Student: The target is the Transposase YhgA-like domain protein from Firmicutes bacterium CAG:791, and the binder is an 85-residue minibinder.

Target sequence: MLLTEYDEEETLKVVTEDAKAEGEAIGMAKGEAIGVAKGEAIGVAKGEAIGVAKGRTLGEDQLASLISAMVQNGADQEAILKASTDPAYRKEMYSKYHIE

Starting binder sequence: SKKEKEQLKKILKLMLTVLDVFYKSGKEGHFFRVLRKVMFKLISQIPNKKVKKKLKKFLNKNDGNSFESFKKQKRAFQKLLKKLN

A model of the two together, with the target as the first chain:
Amino acid sequence: MLLTEYDEEETLKVVTEDAKAEGEAIGMAKGEAIGVAKGEAIGVAKGEAIGVAKGRTLGEDQLASLISAMVQNGADQEAILKASTDPAYRKEMYSKYHIE
Amino acid sequence: SKKEKEQLKKILKLMLTVLDVFYKSGKEGHFFRVLRKVMFKLISQIPNKKVKKKLKKFLNKNDGNSFESFKKQKRAFQKLLKKLN
Repeated sequence: MLLTEYDEEETLKVVTEDAKAEGEAIGMAKGEAIGVAKGEAIGVAKGEAIGVAKGRTLGEDQLASLISAMVQNGADQEAILKASTDPAYRKEMYSKYHIE
Repeated sequence: SKKEKEQLKKILKLMLTVLDVFYKSGKEGHFFRVLRKVMFKLISQIPNKKVKKKLKKFLNKNDGNSFESFKKQKRAFQKLLKKLN
């Protein structure tokens, strides 16, 4: 349990609310991730649309996992940028960091 | 606690590194979704539940798919780091 508080009111001020209600911020990471997947699935037409939406979400999850692993393991910014922008290098890094 | 404070500082620094990378990329669109996923993955490692919840709330309000949102996040995390020192 954190006894010193991180200054809850000051933290709120620092993170200033952006009233951008772009569609309904559920207000929680879990809710927003579910909302994105749900919206894409609802917009699906036939198996092709389902496959495209599923592939997009899976690819984004994979890249996020890779970047998280790279930054936590001390990779420099140039390597992380390259993994984010270069598909061939990204593929090599998926193997290196064991990202499925 | 002091250990929790140090872990929070570590996570904030990692998030700033990721923000800098995405800012330098110049990429928009689906890369903002990837950035958001990375940020939530890093925040989940913060031990203090109150701080974690507030940072998640901040990201939900300030992840508006723009470089201005990056600048807001960077300023907020840098300010918080400064206060933790």

All structures and effects here were worked out by computer, from modelled interfaces and their scores, and none was measured in an experiment. The first variant is p.Thr17Ile/p.Arg33Tyr/p.Lys50Ala/p.Lys72Glu, with one mutation in each of the binder's four helices. How does it fare?

Tutor: It is predicted to be neutral, so the working design stays the starting one. Ile17 on helix 1 rests on the target's Val71 and Gln77, just as Thr17 does. On helix 2, Arg33 forms a salt bridge with the target's Glu60 but also sits near the like-charged Arg56. Tyr33 still touches Glu60, without the charge pairing. The pose shifts, and the binder's His30 gains a hydrogen bond to Glu60 and contact with Arg56. Lys50 gives up only a faint contact with the target's Glu8, and residue 72 has no steady contact before or after. Perhaps the new His30 contacts offset the lost salt bridge.

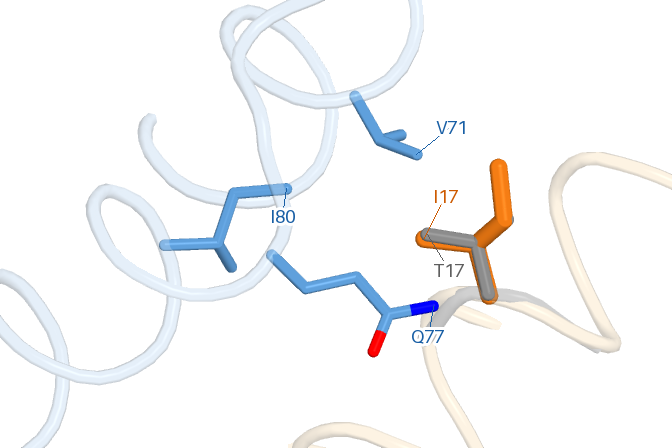
Close-up of p.Thr17Ile, with the old side chain in gray, the new one in orange and the target's Val71, Gln77 and Ile80 in blue. Each close-up shows one of several predicted models, with close polar atoms joined by dashes; only those that persist from model to model count as bonds in the text.

Student: Next is p.Val34Ser/p.Lys57Gln, on helices 2 and 3. What happens?

Tutor: This variant is predicted to bind much worse, and neither mutation is kept. Val34 lies against the target's Glu60, Leu63 and Ala64. Ser34 makes a hydrogen bond to the backbone of Glu60 but touches only Leu63 otherwise. Residue 57 has no steady contact in either version. Elsewhere, Arg33 loses its salt bridge with Glu60 while Lys37 gains one, and Phe31 moves onto Leu63. The likely reason is that serine is too small and polar to replace valine's nonpolar contact beside Leu63 and Ala64.

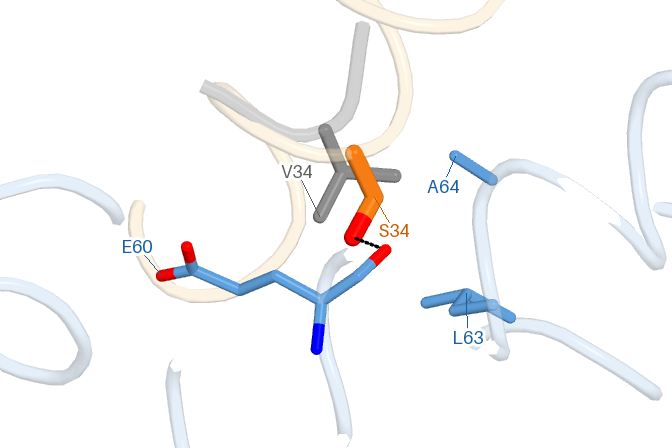
Close-up of p.Val34Ser, with the old binder laid onto the new pose and the target's Glu60, Leu63 and Ala64 drawn.

Student: What about p.Thr17Leu/p.Val38Ala, again on the starting design?

Tutor: It is a poorer predicted binder, so the working design is unchanged. Leu17 loses Val71 and only grazes Gln77. Ala38, on helix 2, still reaches the target's Ala64 and Ile67, as Val38 does. In the shifted pose, Phe22 comes away from Ile67 and Lys37 from Ala64. Lys24 now lies against Gln77, and the binder's Lys2 and Lys5 pick up the target's Glu5 and Tyr6. One plausible reason is that alanine, being smaller, fills less of the nonpolar space next to Ile67, though the pair can't be separated here.

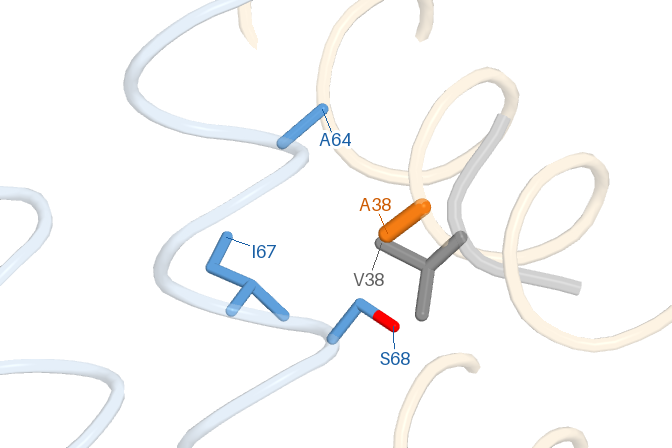
Close-up of p.Val38Ala, with the target's Ala64, Ile67 and Ser68 drawn.

Student: Suppose p.Val38Ala comes with a different partner: p.His30Phe/p.Val38Ala, both on helix 2.

Tutor: That variant is inferior by the score, and the working design remains the starting one. His30 has only a slight contact with the target's Glu60, whereas Phe30 lies on both Glu60 and Leu63. Ala38 again keeps Ala64 and Ile67. Lys37 gains a salt bridge with Glu60 but leaves Ala64. The contacts at position 30 improve, so they don't explain the result; the smaller side chain at 38 may be the cost.

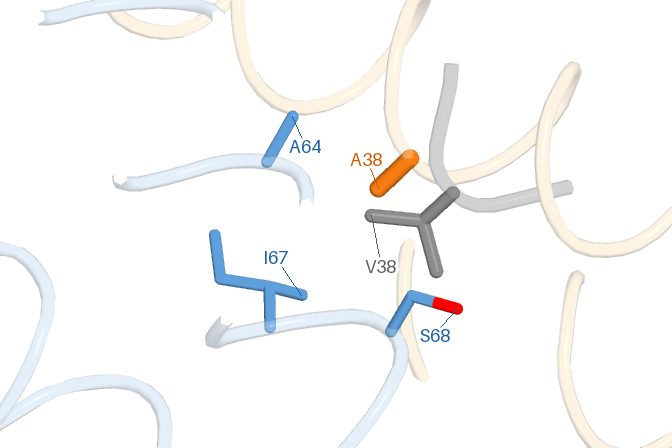
Close-up of p.Val38Ala in the variant that also carries p.His30Phe, with the target's Ala64, Ile67 and Ser68 drawn.

Student: Now p.Leu8Ala/p.Thr17Leu/p.His30Phe/p.Lys41Leu, with two mutations on helix 1 and two on helix 2.

Tutor: It is predicted to bind better, and all four mutations are carried forward in a new working design. Leu17 gives up Val71 but holds Gln77, both by contact and through a hydrogen bond from its own backbone. Phe30 covers Glu60 and Leu63. Lys41 hydrogen-bonds to the target's Ser65 and also touches Ala64 and Ser68; Leu41 keeps only the last two. Residue 8 has no steady contact either way. Around them, Asp20 gains a hydrogen bond to Gln77, Lys37 a salt bridge with Glu60 and Phe31 a contact with Thr85. Val21 loses Ile80, and Lys24 and Gln45 lose their hydrogen bonds to Gln77 and Gln72. The larger nonpolar side chain at 30 probably helps beside Leu63, but the four mutations came together and none can claim the gain.

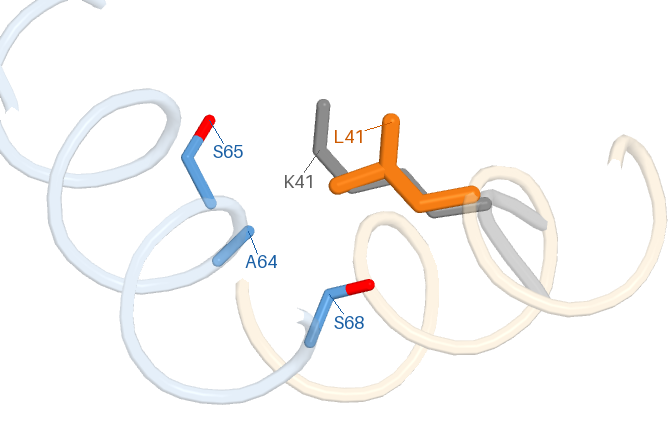
Close-up of p.Lys41Leu, with the target's Ala64, Ser65 and Ser68 drawn.

Student: On that design, what does p.Leu14Gln/p.Arg33Ala do?

Tutor: It is expected to be a stronger binder, so both mutations join the working design. Gln14, on helix 1, keeps Leu14's contacts with the target's Val71 and Gln72. Ala33 still touches Glu60, but the salt bridge there is gone, and so is the positive charge close to Arg56. Phe30 now reaches Gly59 too, while Phe31 loses Thr85. A polar side chain may suit the spot beside Gln72, though the contacts don't show which mutation matters more.

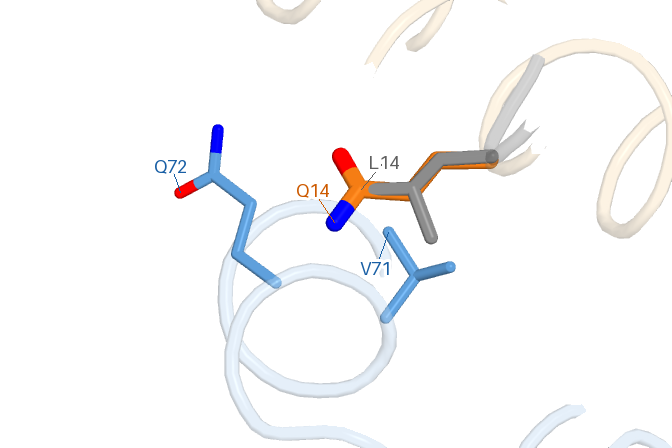
Close-up of p.Leu14Gln, with the target's Val71 and Gln72 drawn.

Student: The next variant is p.Asp20Arg/p.Phe30Ala/p.Ala33Glu/p.Lys37Met.

Tutor: It is predicted to be strongly deleterious, and the working design stands. The model finds no placement it can trust, so there are no new contacts to read. At stake are Asp20's hydrogen bond to Gln77, Phe30's contacts with Arg56, Gly59, Glu60 and Leu63, Ala33's contact with Glu60, and Lys37's salt bridges with Glu60 and Asp61. Charge is a likely culprit: Met37 removes a positive charge facing two acidic residues, and Glu33 adds a negative one near them.

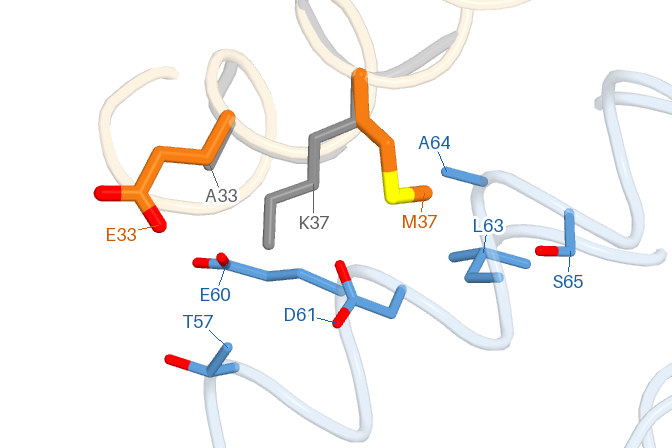
Close-up of p.Lys37Met and p.Ala33Glu, with the variant laid onto the earlier design's pose and the target's Thr57, Glu60, Asp61, Leu63, Ala64 and Ser65 drawn.

Student: And p.Leu17Pro/p.Phe31Leu/p.Leu41Ile/p.Leu42Glu?

Tutor: By the score it is far inferior, and nothing is carried forward. Here too the predicted placement is unreliable. In the working design, Leu17 holds Gln77, Phe31 touches the target's Ser84, Leu41 lies on Ala64 and Ser68, and Leu42 on Val71 and Gln72. The charged Glu42 is a poor match for nonpolar Val71, which may be part of the trouble, but four mutations at once leave the blame shared.

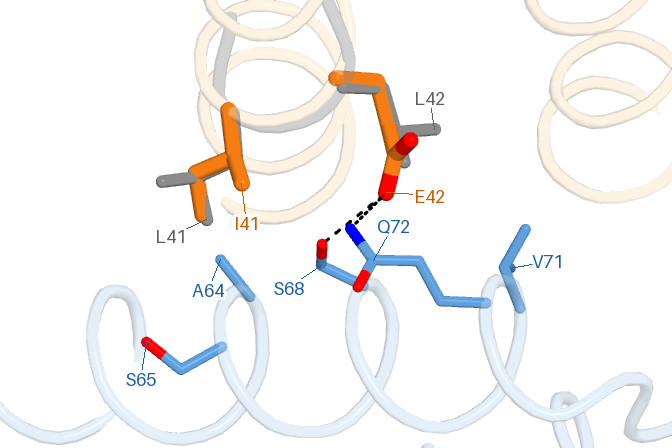
Close-up of p.Leu41Ile and p.Leu42Glu, with the target's Ala64, Ser65, Ser68, Val71 and Gln72 drawn.

Student: Then p.Phe31Gln/p.Val38Ala, both on helix 2?

Tutor: This one is a weaker predicted binder, so the working design doesn't change. Phe31 leaves Ser84 when it becomes glutamine, which only brushes Glu60. Ala38 keeps Ala64 but loses Ile67. The pose moves: Val21 gains Ile80 and Lys24 a hydrogen bond to Gln77, while Leu17's backbone loses its own. Both new side chains offer less nonpolar surface, which probably accounts for the drop.

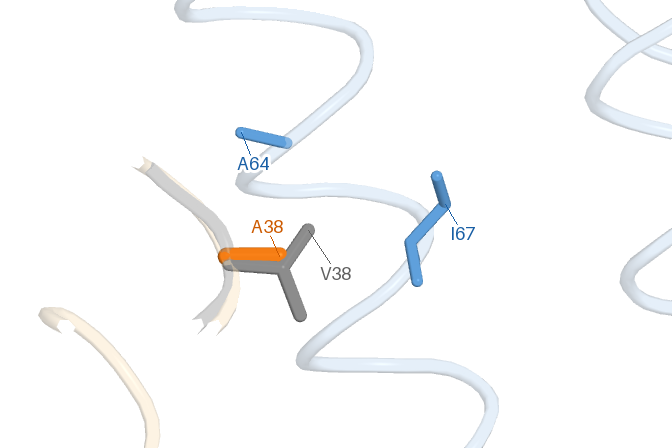
Close-up of p.Val38Ala in the variant that also carries p.Phe31Gln, with the old binder laid onto the new pose and the target's Ala64 and Ile67 drawn.

Student: How about larger side chains, in p.Leu17Tyr/p.Phe22Thr/p.Val38Leu/p.Leu42Tyr?

Tutor: Binding is predicted to be much worse, and the working design is kept. Tyr17 actually gains a lot: it touches Val71, Asp76, Gln77 and Ile80, its side chain hydrogen-bonds to the backbone of Ala75 and Gln77, and its own backbone bond to Gln77 survives. Leu38 adds Ser68 to Ala64 and Ile67, and Val21 gains Ile80. But Thr22 loses Phe22's contact with Ile67, and Tyr42 only skims Ser68 and Val71. Gln14 also leaves Gln72, Val18 leaves Val71, and Asp20 loses its hydrogen bond. The gains around Tyr17 seemingly can't repay the nonpolar contact lost at Ile67 and Val71.

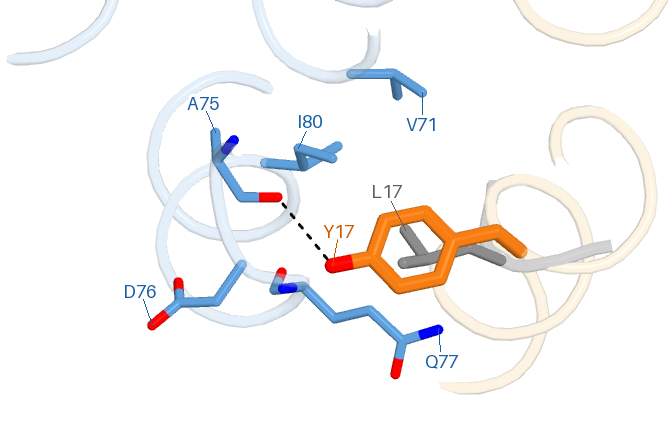
Close-up of p.Leu17Tyr, with the target's Val71, Ala75, Asp76, Gln77 and Ile80 drawn.

Student: Next, p.Asp20Gly/p.Leu42Thr, one mutation on each of the two main helices.

Tutor: It is expected to be a far weaker binder, and both mutations are dropped. No dependable pose emerges. Gly20 has no side chain to replace Asp20's hydrogen bond to Gln77, and Thr42 is smaller and more polar than the leucine that lies on Val71 and Gln72. Either loss could contribute.

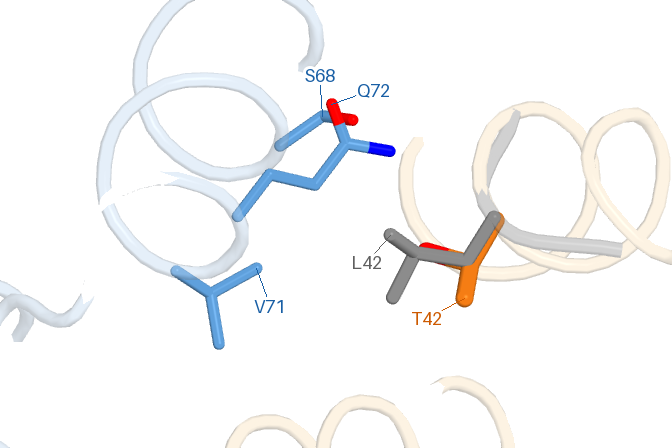
Close-up of p.Leu42Thr, with the variant laid onto the earlier design's pose and the target's Ser68, Val71 and Gln72 drawn.

Student: What if the charge at 20 is kept, as in p.Asp20Glu/p.Gly64Lys?

Tutor: The variant is predicted to be deleterious, though not as severely as the last, and the working design holds. Glu20 merely grazes Gln77, without Asp20's hydrogen bond, and Leu17's backbone loses its bond to the same residue. Position 64, in a loop, has no steady contact before or after. The longer side chain, despite its equal charge, seems to fit less well beside Gln77.

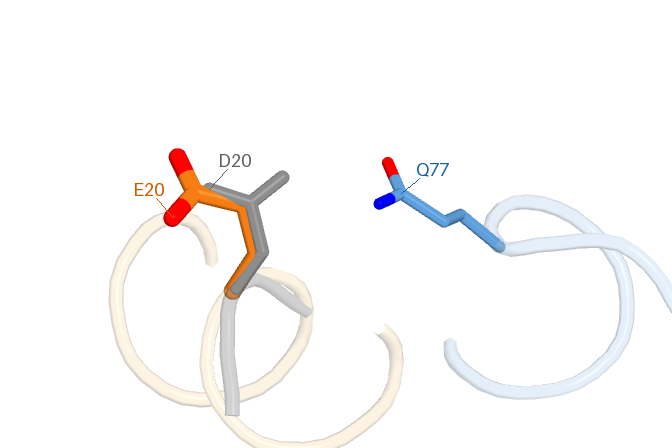
Close-up of p.Asp20Glu, with the target's Gln77 drawn.

Student: And p.Val18Tyr/p.Leu41Val/p.Leu42Met/p.Gln45Met?

Tutor: It is a much poorer predicted binder, and none of the four is retained. The model can't position this binder with confidence. Val18 normally sits on Ile67 and Val71, Leu41 on Ala64 and Ser68, and Leu42 on Val71 and Gln72, while Gln45 has only a light contact with Gln72. Tyrosine is far bulkier than valine and may not fit at 18, but the other three changes could matter as well.

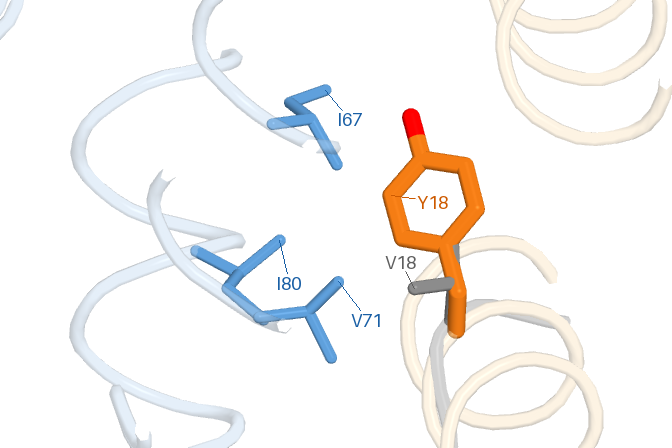
Close-up of p.Val18Tyr, with the variant laid onto the earlier design's pose and the target's Ile67, Val71 and Ile80 drawn.

Student: Now p.Phe22Gln/p.Lys37Leu.

Tutor: The score puts it far below the working design, which is unchanged. Again the predicted pose is too uncertain to interpret. Phe22 lies on nonpolar Ile67, and Lys37 bridges to Glu60 and Asp61. The variant seems mismatched in polarity at both places: a polar side chain faces Ile67, and a nonpolar one faces two acids.

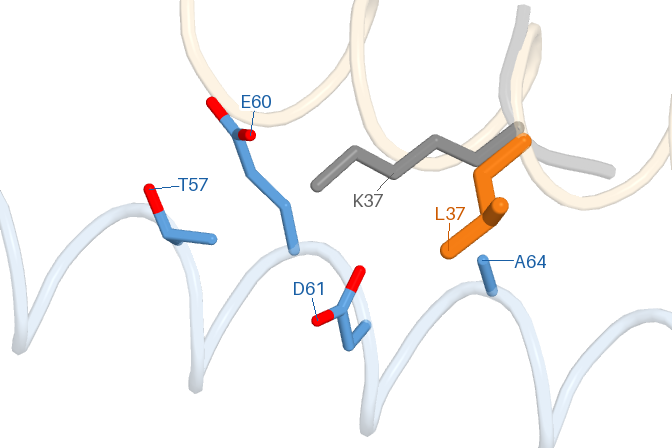
Close-up of p.Lys37Leu, with the variant laid onto the earlier design's pose and the target's Thr57, Glu60, Asp61 and Ala64 drawn.

Student: What does p.Gln14Met/p.Ala33Met/p.Lys37Leu/p.Leu42Gln do?

Tutor: It is predicted to bind much worse, and the working design stays put. With no credible pose, only the old contacts can guide us: Gln14 and Leu42 on Val71 and Gln72, Ala33 on Glu60, and Lys37 paired with Glu60 and Asp61. Losing the positive charge at 37 is a reasonable suspect, but not an isolated one.

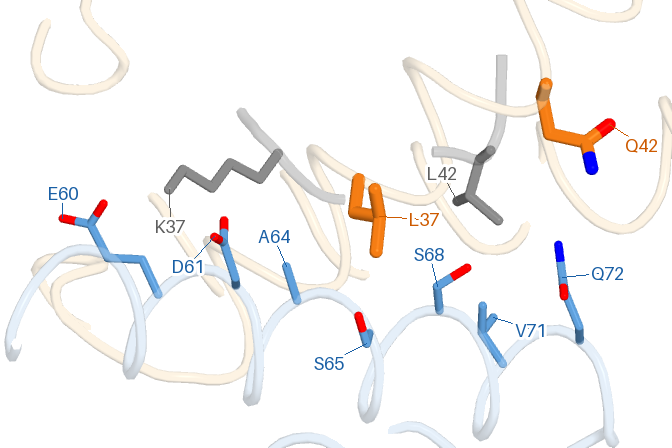
Close-up of p.Lys37Leu and p.Leu42Gln, with the variant laid onto the earlier design's pose and the target's Glu60, Asp61, Ala64, Ser65, Ser68, Val71 and Gln72 drawn.

Student: Consider p.Asp20Asn/p.Phe30Leu/p.Lys37Arg/p.Leu41Asn, where 20 and 37 change more gently.

Tutor: Even so, it is predicted to be highly deleterious, and no mutation is adopted. Asn20 keeps the hydrogen bond to Gln77 and adds contact, and Arg37 keeps both salt bridges and adds Ala64. Leu30, however, only brushes Glu60, losing Arg56, Gly59 and Leu63. Asn41 swaps its contacts with Ala64 and Ser68 for a hydrogen bond to Ser68. Leu17's backbone bond and Ala33's contact with Glu60 also go, while Val21 gains Ile80. The loss of the large aromatic ring at 30 is a likely contributor.

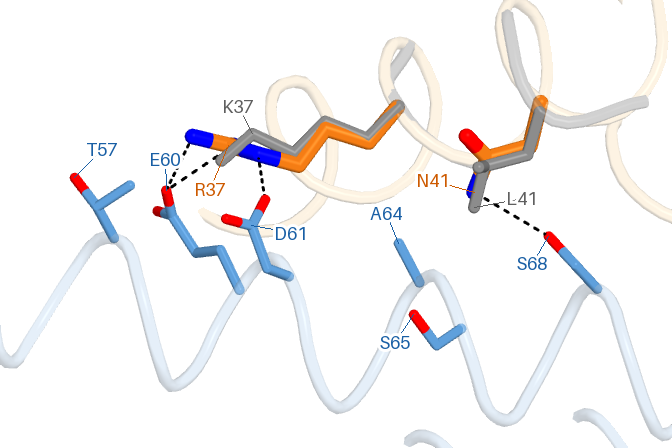
Close-up of p.Lys37Arg and p.Leu41Asn, with the target's Thr57, Glu60, Asp61, Ala64, Ser65 and Ser68 drawn.

Student: So which design is the best overall?

Tutor: It is the one carrying p.Leu8Ala/p.Leu14Gln/p.Thr17Leu/p.His30Phe/p.Arg33Ala/p.Lys41Leu, predicted to bind far better than the starting design.

Final binder sequence: SKKEKEQAKKILKQMLLVLDVFYKSGKEGFFFAVLRKVMFLLISQIPNKKVKKKLKKFLNKNDGNSFESFKKQKRAFQKLLKKLN

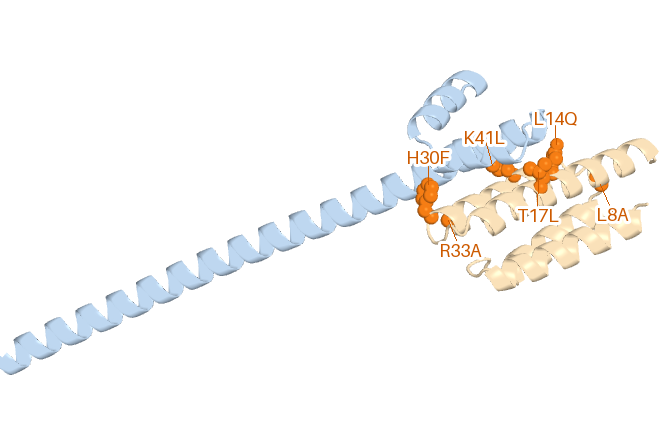
The whole final complex, with the target in pale blue, the binder in pale orange and the side chains that differ from the start as orange spheres.

Student: What does this target want from a binder?

Tutor: The predictions favor two binder helices lying against the target's helical stretch from Arg56 to Thr85, with a nonpolar center and polar contacts around it.

For the center, they favor Val18, Phe22, Val34, Val38, Leu41 and Leu42, which meet Leu63, Ala64, Ile67, Ser68 and Val71. Serine at 34 looks costly, since its partner mutation made no contact. Alanine at 38 sits in three weaker variants, each with a different partner. Every replacement tried at 42, whether polar, charged, aromatic or methionine, falls in a much weaker one, though always in company.

At 30, a large aromatic side chain is favored over Arg56, Gly59, Glu60 and Leu63; alanine and leucine there both appear in poor variants. Phe31 also seems worth keeping.

At 37, lysine is favored opposite Glu60 and Asp61. Avoid methionine and leucine, which lose the charge. Arginine keeps the salt bridges, so its poor showing may belong to its partners. Position 33 tolerates a small alanine, and a negative charge there looks risky.

Near Gln77, keep Asp20: even glutamate does worse. Leu17 suits the best design, but richer contacts from tyrosine didn't rescue its variant. At 14, glutamine is compatible with Val71 and Gln72.

Most of these mutations were tried in groups, so treat each preference as a lead to test singly, not a settled rule.